# Side-chain replacements in a minibinder against a Janthinobacterium DUF1851 domain-containing protein

Target sequence: MYRLLLQSTAVSQAMGRWANFVGEFDEVFGYSYLRDVFLRNPSGGQCAVLFTVNPEIVPLGMNSITAFIESFLTHPETKRLILKEEKVVEIETRLGALDNGEIFIPVPFPFMGGDSSVASYKKGNFFTYVELVGGLQDIEPSGAVGT

Starting binder, 92 residues: RRRRRREASLPFLDFMLSLIRRMTARFLRRRDDDDDDDLRRRIERMAERNERKLEKKAEKLINSGSEESESEFTSSELHHLEEFLEMLFGLQ

Predicted structure:
Amino acid sequence: MYRLLLQSTAVSQAMGRWANFVGEFDEVFGYSYLRDVFLRNPSGGQCAVLFTVNPEIVPLGMNSITAFIESFLTHPETKRLILKEEKVVEIETRLGALDNGEIFIPVPFPFMGGDSSVASYKKGNFFTYVELVGGLQDIEPSGAVGT
Amino acid sequence: RRRRRREASLPFLDFMLSLIRRMTARFLRRRDDDDDDDLRRRIERMAERNERKLEKKAEKLINSGSEESESEFTSSELHHLEEFLEMLFGLQ
């Protein structure tokens, strides 16, 4: 339902449009198959989840990636409500397993009128997707128009 | 027992409350246009209903988990929460 990066990376490097939006949570260490982003504050290890559609960042009380995985990601209600386990299994049955860096993307995007039905999903690249939806939702690094 | 454990539900309930409050506020801010007043009111009511349920569950865990099923969701509560979250994540 999710993938952890072998090596975490900075939001400014991998998701530059989002750098100001995420503030102190500038370390990407994973993502869900349905495009949520797992972030960490390097100063103290606090974790957060970035939701890229109707974008919002939500910090948690966990201060390590291990605690985030063991206490949050593996929790049954998290799997059902956040990671959408049943929906992911249905999409995987249709499209096959994801390669590294891939996610399931609903087409058309929900904010463009898509219904996000299981049939609407296709595979796509995670980092390409988050930059694209950031741009389409007017996420701007500092109010500057991107160059 | 269940009260003594880290109450796997309490961190989840706190996360969900924060998620709902933040995302609802952002959702309504983006729809500050009066053309869809019925949708705005519906979202506000759904948010308040789900928040109230989550707050009550959190209070029960904090005050005493032995009187109630520890943070279990009824099927109806879970359905309403799922429906609302799908709405917040992209109006689906």

Binder helix 1 lies on a hydrophobic patch formed by target V49, F51, V58, L60, F72 and I82, and runs on to a polar edge at N54 and E56. Binder helix 3 sits against target R80, L81 and K84. All structures and binding effects described here are computed predictions, not measurements. Each round alters the parent, meaning the best design so far.

## The polar edge and the hydrophobic face

Round 1 makes M23->Q/E72->A. Binder M23 rests against target N54 and E56, while E72 has no stable contact. The prediction places the variant above the parent, and both replacements are carried forward. Q23 hydrogen-bonds to the backbone of target N54, and A72 stays out of contact. An amide plausibly suits this polar edge better than methionine, although neither replacement is tested alone.

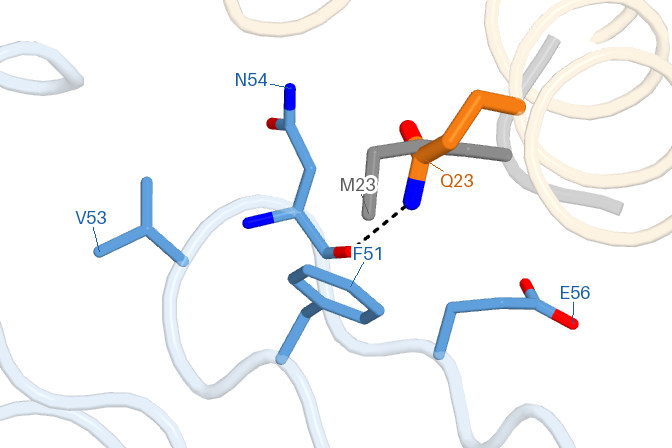
M23->Q beside target F51, V53, N54 and E56, with the old side chain gray, the new one orange and target residues blue. Each close-up shows one of several predicted models, with close polar atoms joined by dashes; the text counts only contacts that most of the models share.

Round 2 makes L78->N/E82->W. Binder L78 lies against target E77 and R80, and E82 forms a salt bridge with R80 while touching target L81. In the model, the pair appears to impair binding severely, and the parent is kept. No reliable pose emerges. Losing a nonpolar contact and a charge pair together may explain this.

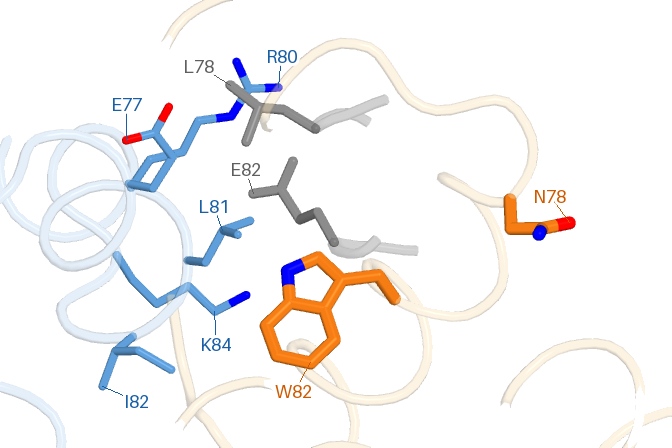
L78->N/E82->W laid onto the parent's pose, near target E77, R80, L81 and K84.

Round 3 makes L19->Y/F73->V. Binder L19 contacts target F51, and F73, in a loop, contacts target E77. When these enter the parent, predicted binding is greatly weakened, so they are dropped. The complex has no dependable geometry. Tyrosine may be too large or polar beside F51, but valine could also be responsible.

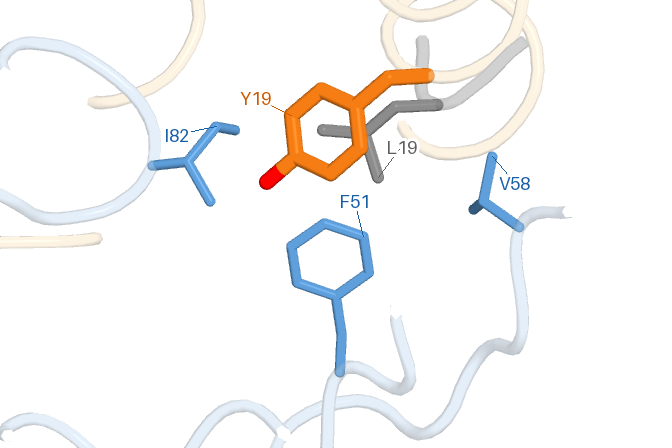
L19->Y with target F51, V58 and I82.

Round 4 makes R4->L/F73->R. Binder R4 makes no lasting contact, and F73 leans on target E77. For predicted binding, the pair is highly detrimental and is discarded. The model cannot place this binder with confidence. Position 73 is the likelier cause, since it is the one at the interface, even though arginine might have paired with E77.

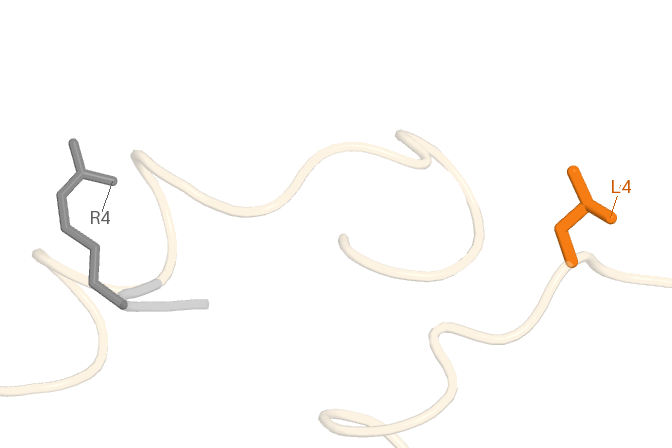
R4->L laid onto the parent's pose, with no target residue near enough to draw.

Round 5 makes F12->R/L81->D. Binder F12 lies across target H75, E77 and T78, and binder L81 meets the target's own L81. The computed consequence is much weaker binding, and the parent stands. No trustworthy pose is found. Both replacements put charges where nonpolar side chains were packed, which probably makes burial costly.

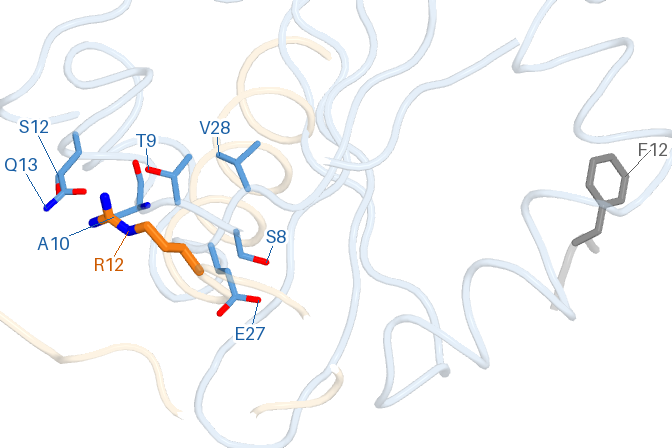
F12->R laid onto the parent's pose, with target S8, T9, A10, S12, Q13, E27 and V28 drawn.

## The ends of helix 3

Round 6 makes S75->E/F89->E. Binder S75 only grazes target R80, while F89 contacts target F51 and N54, hydrogen-bonding to the latter through its backbone. The variant is predicted to bind better and becomes the parent. E75 forms a salt bridge with target R80, and E89 forms one with R35 while resting on V53. Pairing acids with these arginines likely outweighs the lost aromatic contact.

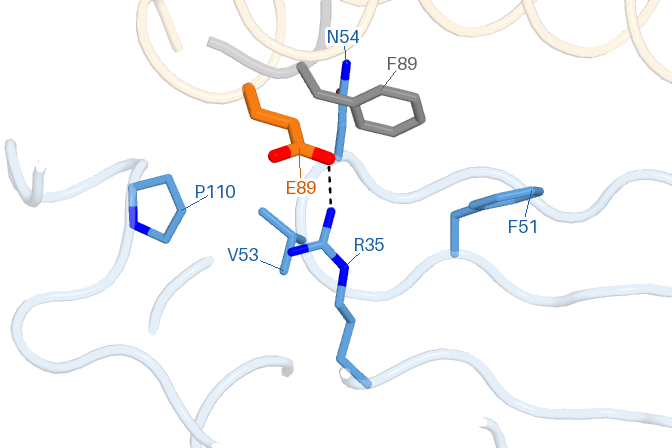
F89->E among target R35, F51, V53, N54 and P110.

Round 7 makes P11->Q/G90->W. Binder P11 touches target M62, and G90 is marginally in contact with target P110. The calculation ranks the variant above the parent, so both replacements are adopted. Q11 keeps the M62 contact, and W90 and E89 now lie against P110. Added packing may help, as may removing proline and glycine, which both tend to destabilize helices.

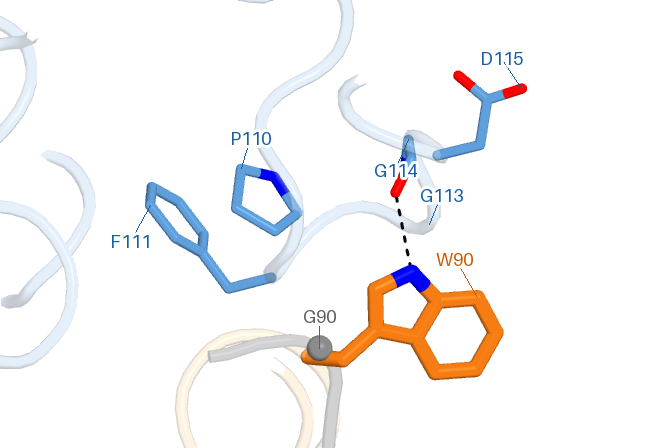
G90->W beside target P110, F111, G113, G114 and D115.

## The central patch and the binder's loops

Round 8 makes F15->Y/F73->L. Binder F15 sits among target V49, F51, V58, L60, F72 and I82, and F73 is against target E77. As modeled, the pair appears to impair binding greatly and is not kept. Y15 stays in the patch but loses F51, while L73 retains E77 and adds a backbone hydrogen bond to it. A hydroxyl in nonpolar surroundings is the likelier problem.

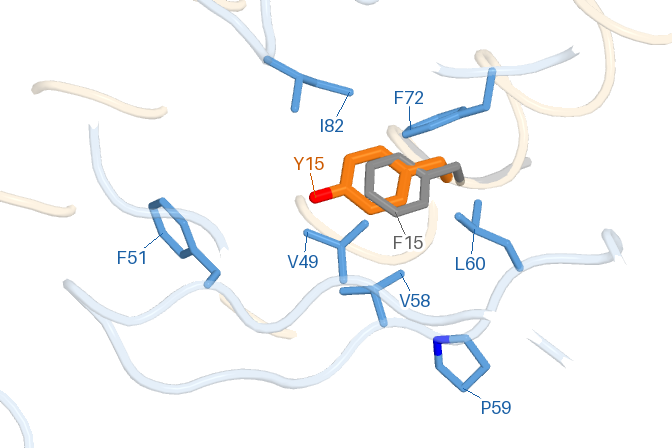
F15->Y among target V49, F51, V58, L60, F72 and I82.

Round 9 makes F73->M/Q92->N. Binder F73 contacts target E77, and the terminal Q92 hydrogen-bonds to the target V53 backbone while touching N54 and F111. With these introduced, predicted binding is essentially unchanged, and the parent remains. N92 keeps those contacts and adds a hydrogen bond to target Q137. M73 makes the same contacts as L73, which strengthens the suspicion that Y15 caused the loss in round 8.

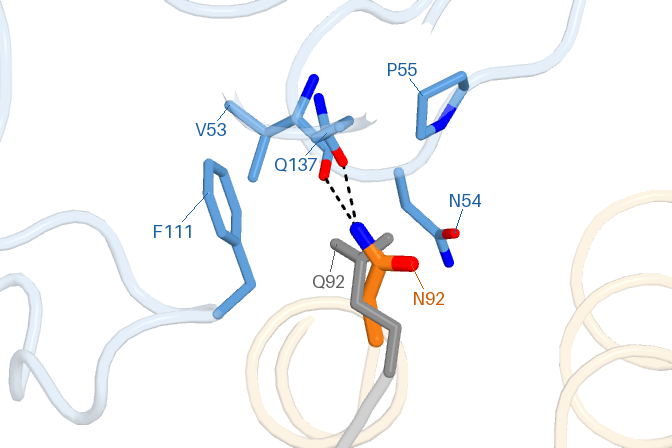
Q92->N with target V53, N54, F111 and Q137.

Round 10 makes S64->G/W90->N. Binder S64, in helix 2, has no regular target contact, and W90 rests on target P110. As far as modeled binding goes, the pair is neutral and is not adopted. G64 remains out of contact, and N90 only brushes target P110 and G114. Tryptophan packing thus seems dispensable and is unlikely to explain round 7 by itself.

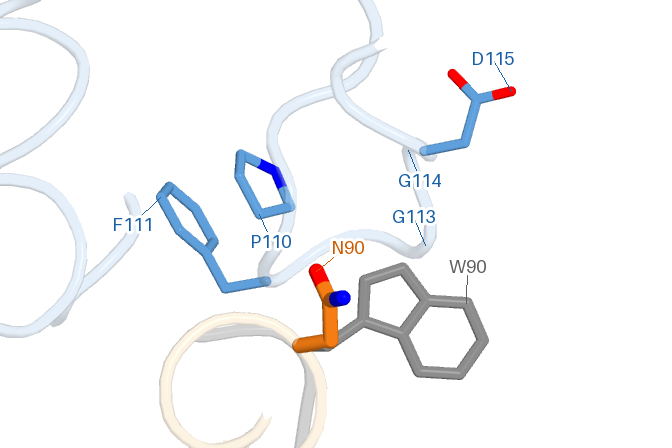
W90->N beside target P110, F111, G113 and G114.

## The N54 edge and the R80 helix

Round 11 makes Q23->N/E89->I. Binder Q23 hydrogen-bonds to the target N54 backbone and touches E56, while E89 pairs with target R35 and contacts V53 and P110. The expected consequence is sharply weakened binding, so the parent is retained. N23 still hydrogen-bonds to N54, but the backbone bond is gone. I89 scarcely reaches the target, and binder W90 and Q92 also lose contacts. Without the R35 salt bridge, this end of the binder may loosen.

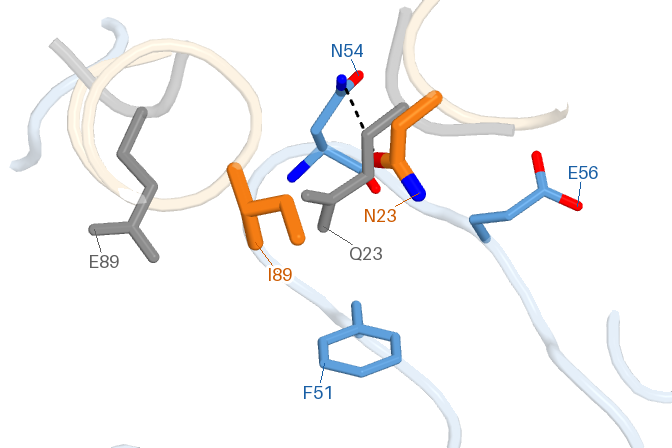
Q23->N/E89->I with the parent laid onto the new pose, near target F51, N54 and E56.

Round 12 makes L78->Y/W90->Y. Binder L78 contacts target R80 and L81, and W90 contacts target P110. The variant is predicted to bind about equally, and the parent stays. Y78 preserves the leucine's contacts and adds a hydrogen bond to target E77, while Y90 shifts to G113. Both positions appear to have room for tyrosine, without clear benefit.

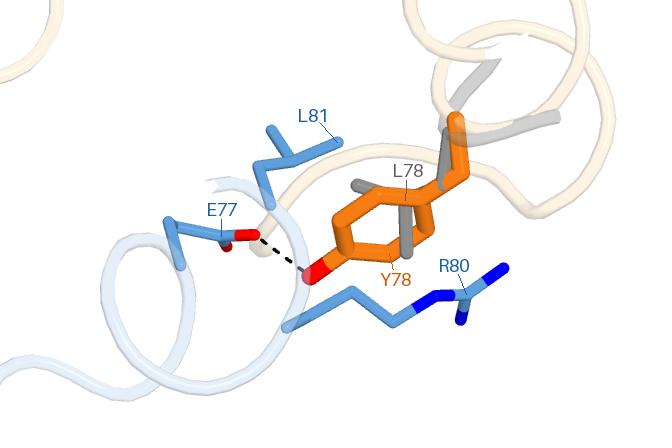
L78->Y with target E77, R80 and L81.

Round 13 makes E75->K/E82->L. Both binder glutamates form salt bridges with target R80, and E82 also touches target L81. The prediction puts the variant below the parent, and it is set aside. K75 hardly contacts R80, and L82 keeps only the contact with target L81. The arginine loses both acidic partners and gains a like-charged neighbor, which probably accounts for the decline.

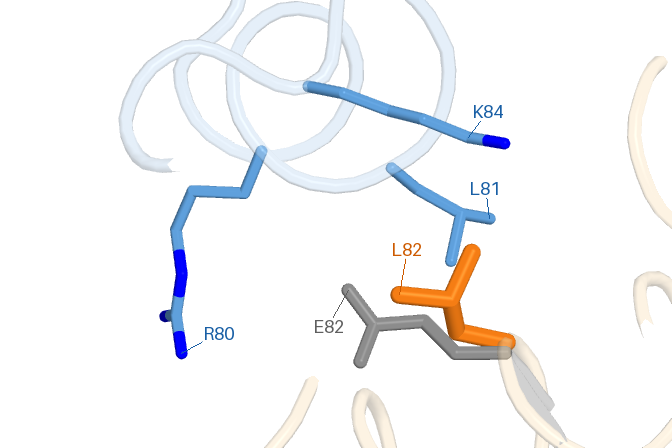
E82->L with target R80, L81 and K84.

Round 14 makes A8->E/H79->E. Binder A8 lies at the fringe of target S71 and H75, and H79 at the fringe of R80. The modeled pair appears to leave binding unaffected, so the parent is unchanged. E8 hydrogen-bonds to target S71, while E79 remains peripheral to R80. A hydrogen bond at the rim may add little because water competes for it.

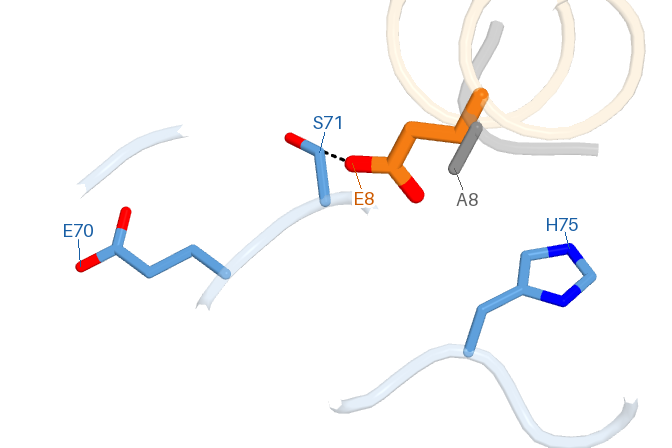
A8->E near target E70, S71 and H75.

## The central patch and its rim

Round 15 makes F15->I/Q23->V. Binder F15 fills the hydrophobic patch, and Q23 bonds to the target N54 backbone. Introducing the pair greatly weakens predicted binding, and it is discarded. I15 reaches only target L60 and F72, and V23 touches N54 and E56 without a hydrogen bond. Binder R26 and R29 also lose polar contacts there. An underfilled patch and a disrupted edge could each contribute.

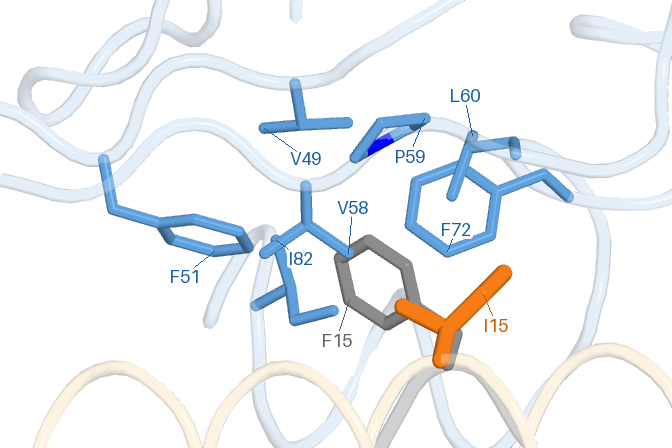
F15->I among target V49, F51, V58, L60, F72 and I82.

Round 16 makes E75->L/E89->L, replacing the binder glutamates paired with target R80 and R35. For computed binding the pair is detrimental, and the parent is kept. L75 only skims R80, and L89 retains V53 but neither R35 nor P110. This reinforces the inference from round 6 that charge pairing serves these positions better than nonpolar bulk.

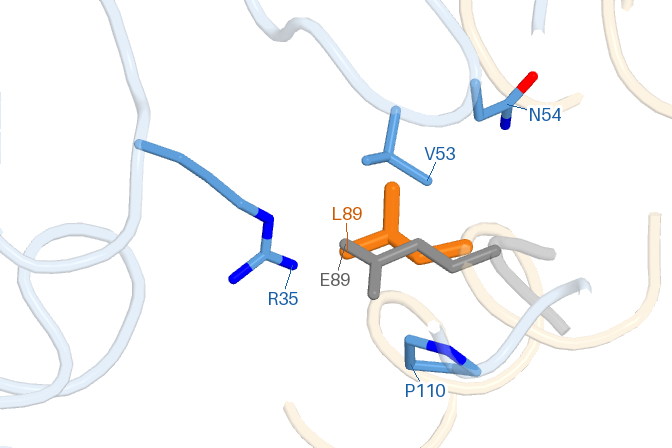
E89->L with target R35, V53, N54 and P110.

Round 17 makes R22->Y/E82->D. Binder R22 lies along target E56 and hydrogen-bonds to the I57 backbone, while E82 contacts target R80 and L81. The predicted consequence is weaker binding, and neither replacement is retained. Y22 rests on E56 and V58 without the hydrogen bond. D82 pairs with target K84 instead of R80, suggesting that side-chain length matters as well as charge.

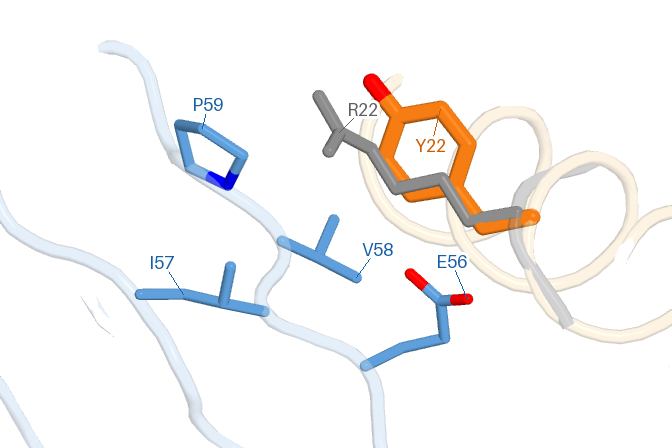
R22->Y with target E56, I57, V58 and P59.

Round 18 makes H79->W/L88->T. Binder H79 and L88 make only glancing contact with target R80 and N54, respectively. The variant is predicted to bind worse and is dropped. W79 has no stable contact, and T88 hydrogen-bonds to target N54. Salt bridges from binder R29 to target E56 and from binder E86 to target K84 disappear, though the local contacts do not explain why.

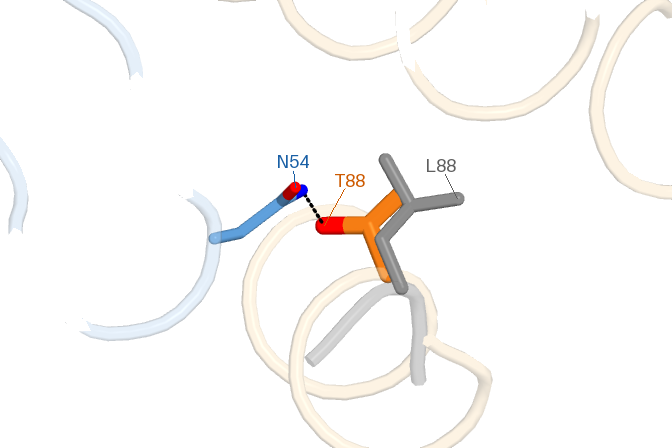
L88->T beside target N54.

## The final interface

The best design is the round 7 variant, which carries P11->Q/M23->Q/E72->A/S75->E/F89->E/G90->W. It is predicted to bind far better than the starting binder, with a confidently modeled interface.

Final binder: RRRRRREASLQFLDFMLSLIRRQTARFLRRRDDDDDDDLRRRIERMAERNERKLEKKAEKLINSGSEESESAFTESELHHLEEFLEMLEWLQ

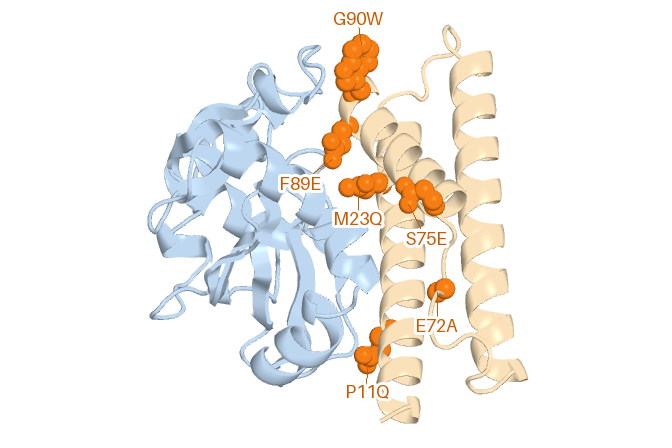
The final complex, with the target pale blue, the binder pale orange and side chains that differ from the start as orange spheres.

Because replacements come in pairs, the preferences at single positions are inferences. The predictions favor a hydrophobic center, with binder F15 filling the patch around target F51 and F72, supported by F12, L19, L78 and L81. At the target's N54 to I57 edge, they favor the hydrogen bonds of binder R22, Q23 and R26 and the salt bridge from R29 to target E56. Along helix 3 they favor glutamates, with binder E75 and E82 facing target R80, E86 facing K84 and E89 facing R35.

Binder positions 8, 64, 90 and 92 appear tolerant, and methionine at 73 or tyrosine at 78 is accommodated. The predictions argue against a hydroxyl or a smaller side chain at 15, charges at 12 and 81, shorter side chains at 23 and 82, and nonpolar or basic residues in place of the glutamates that meet the target's arginines.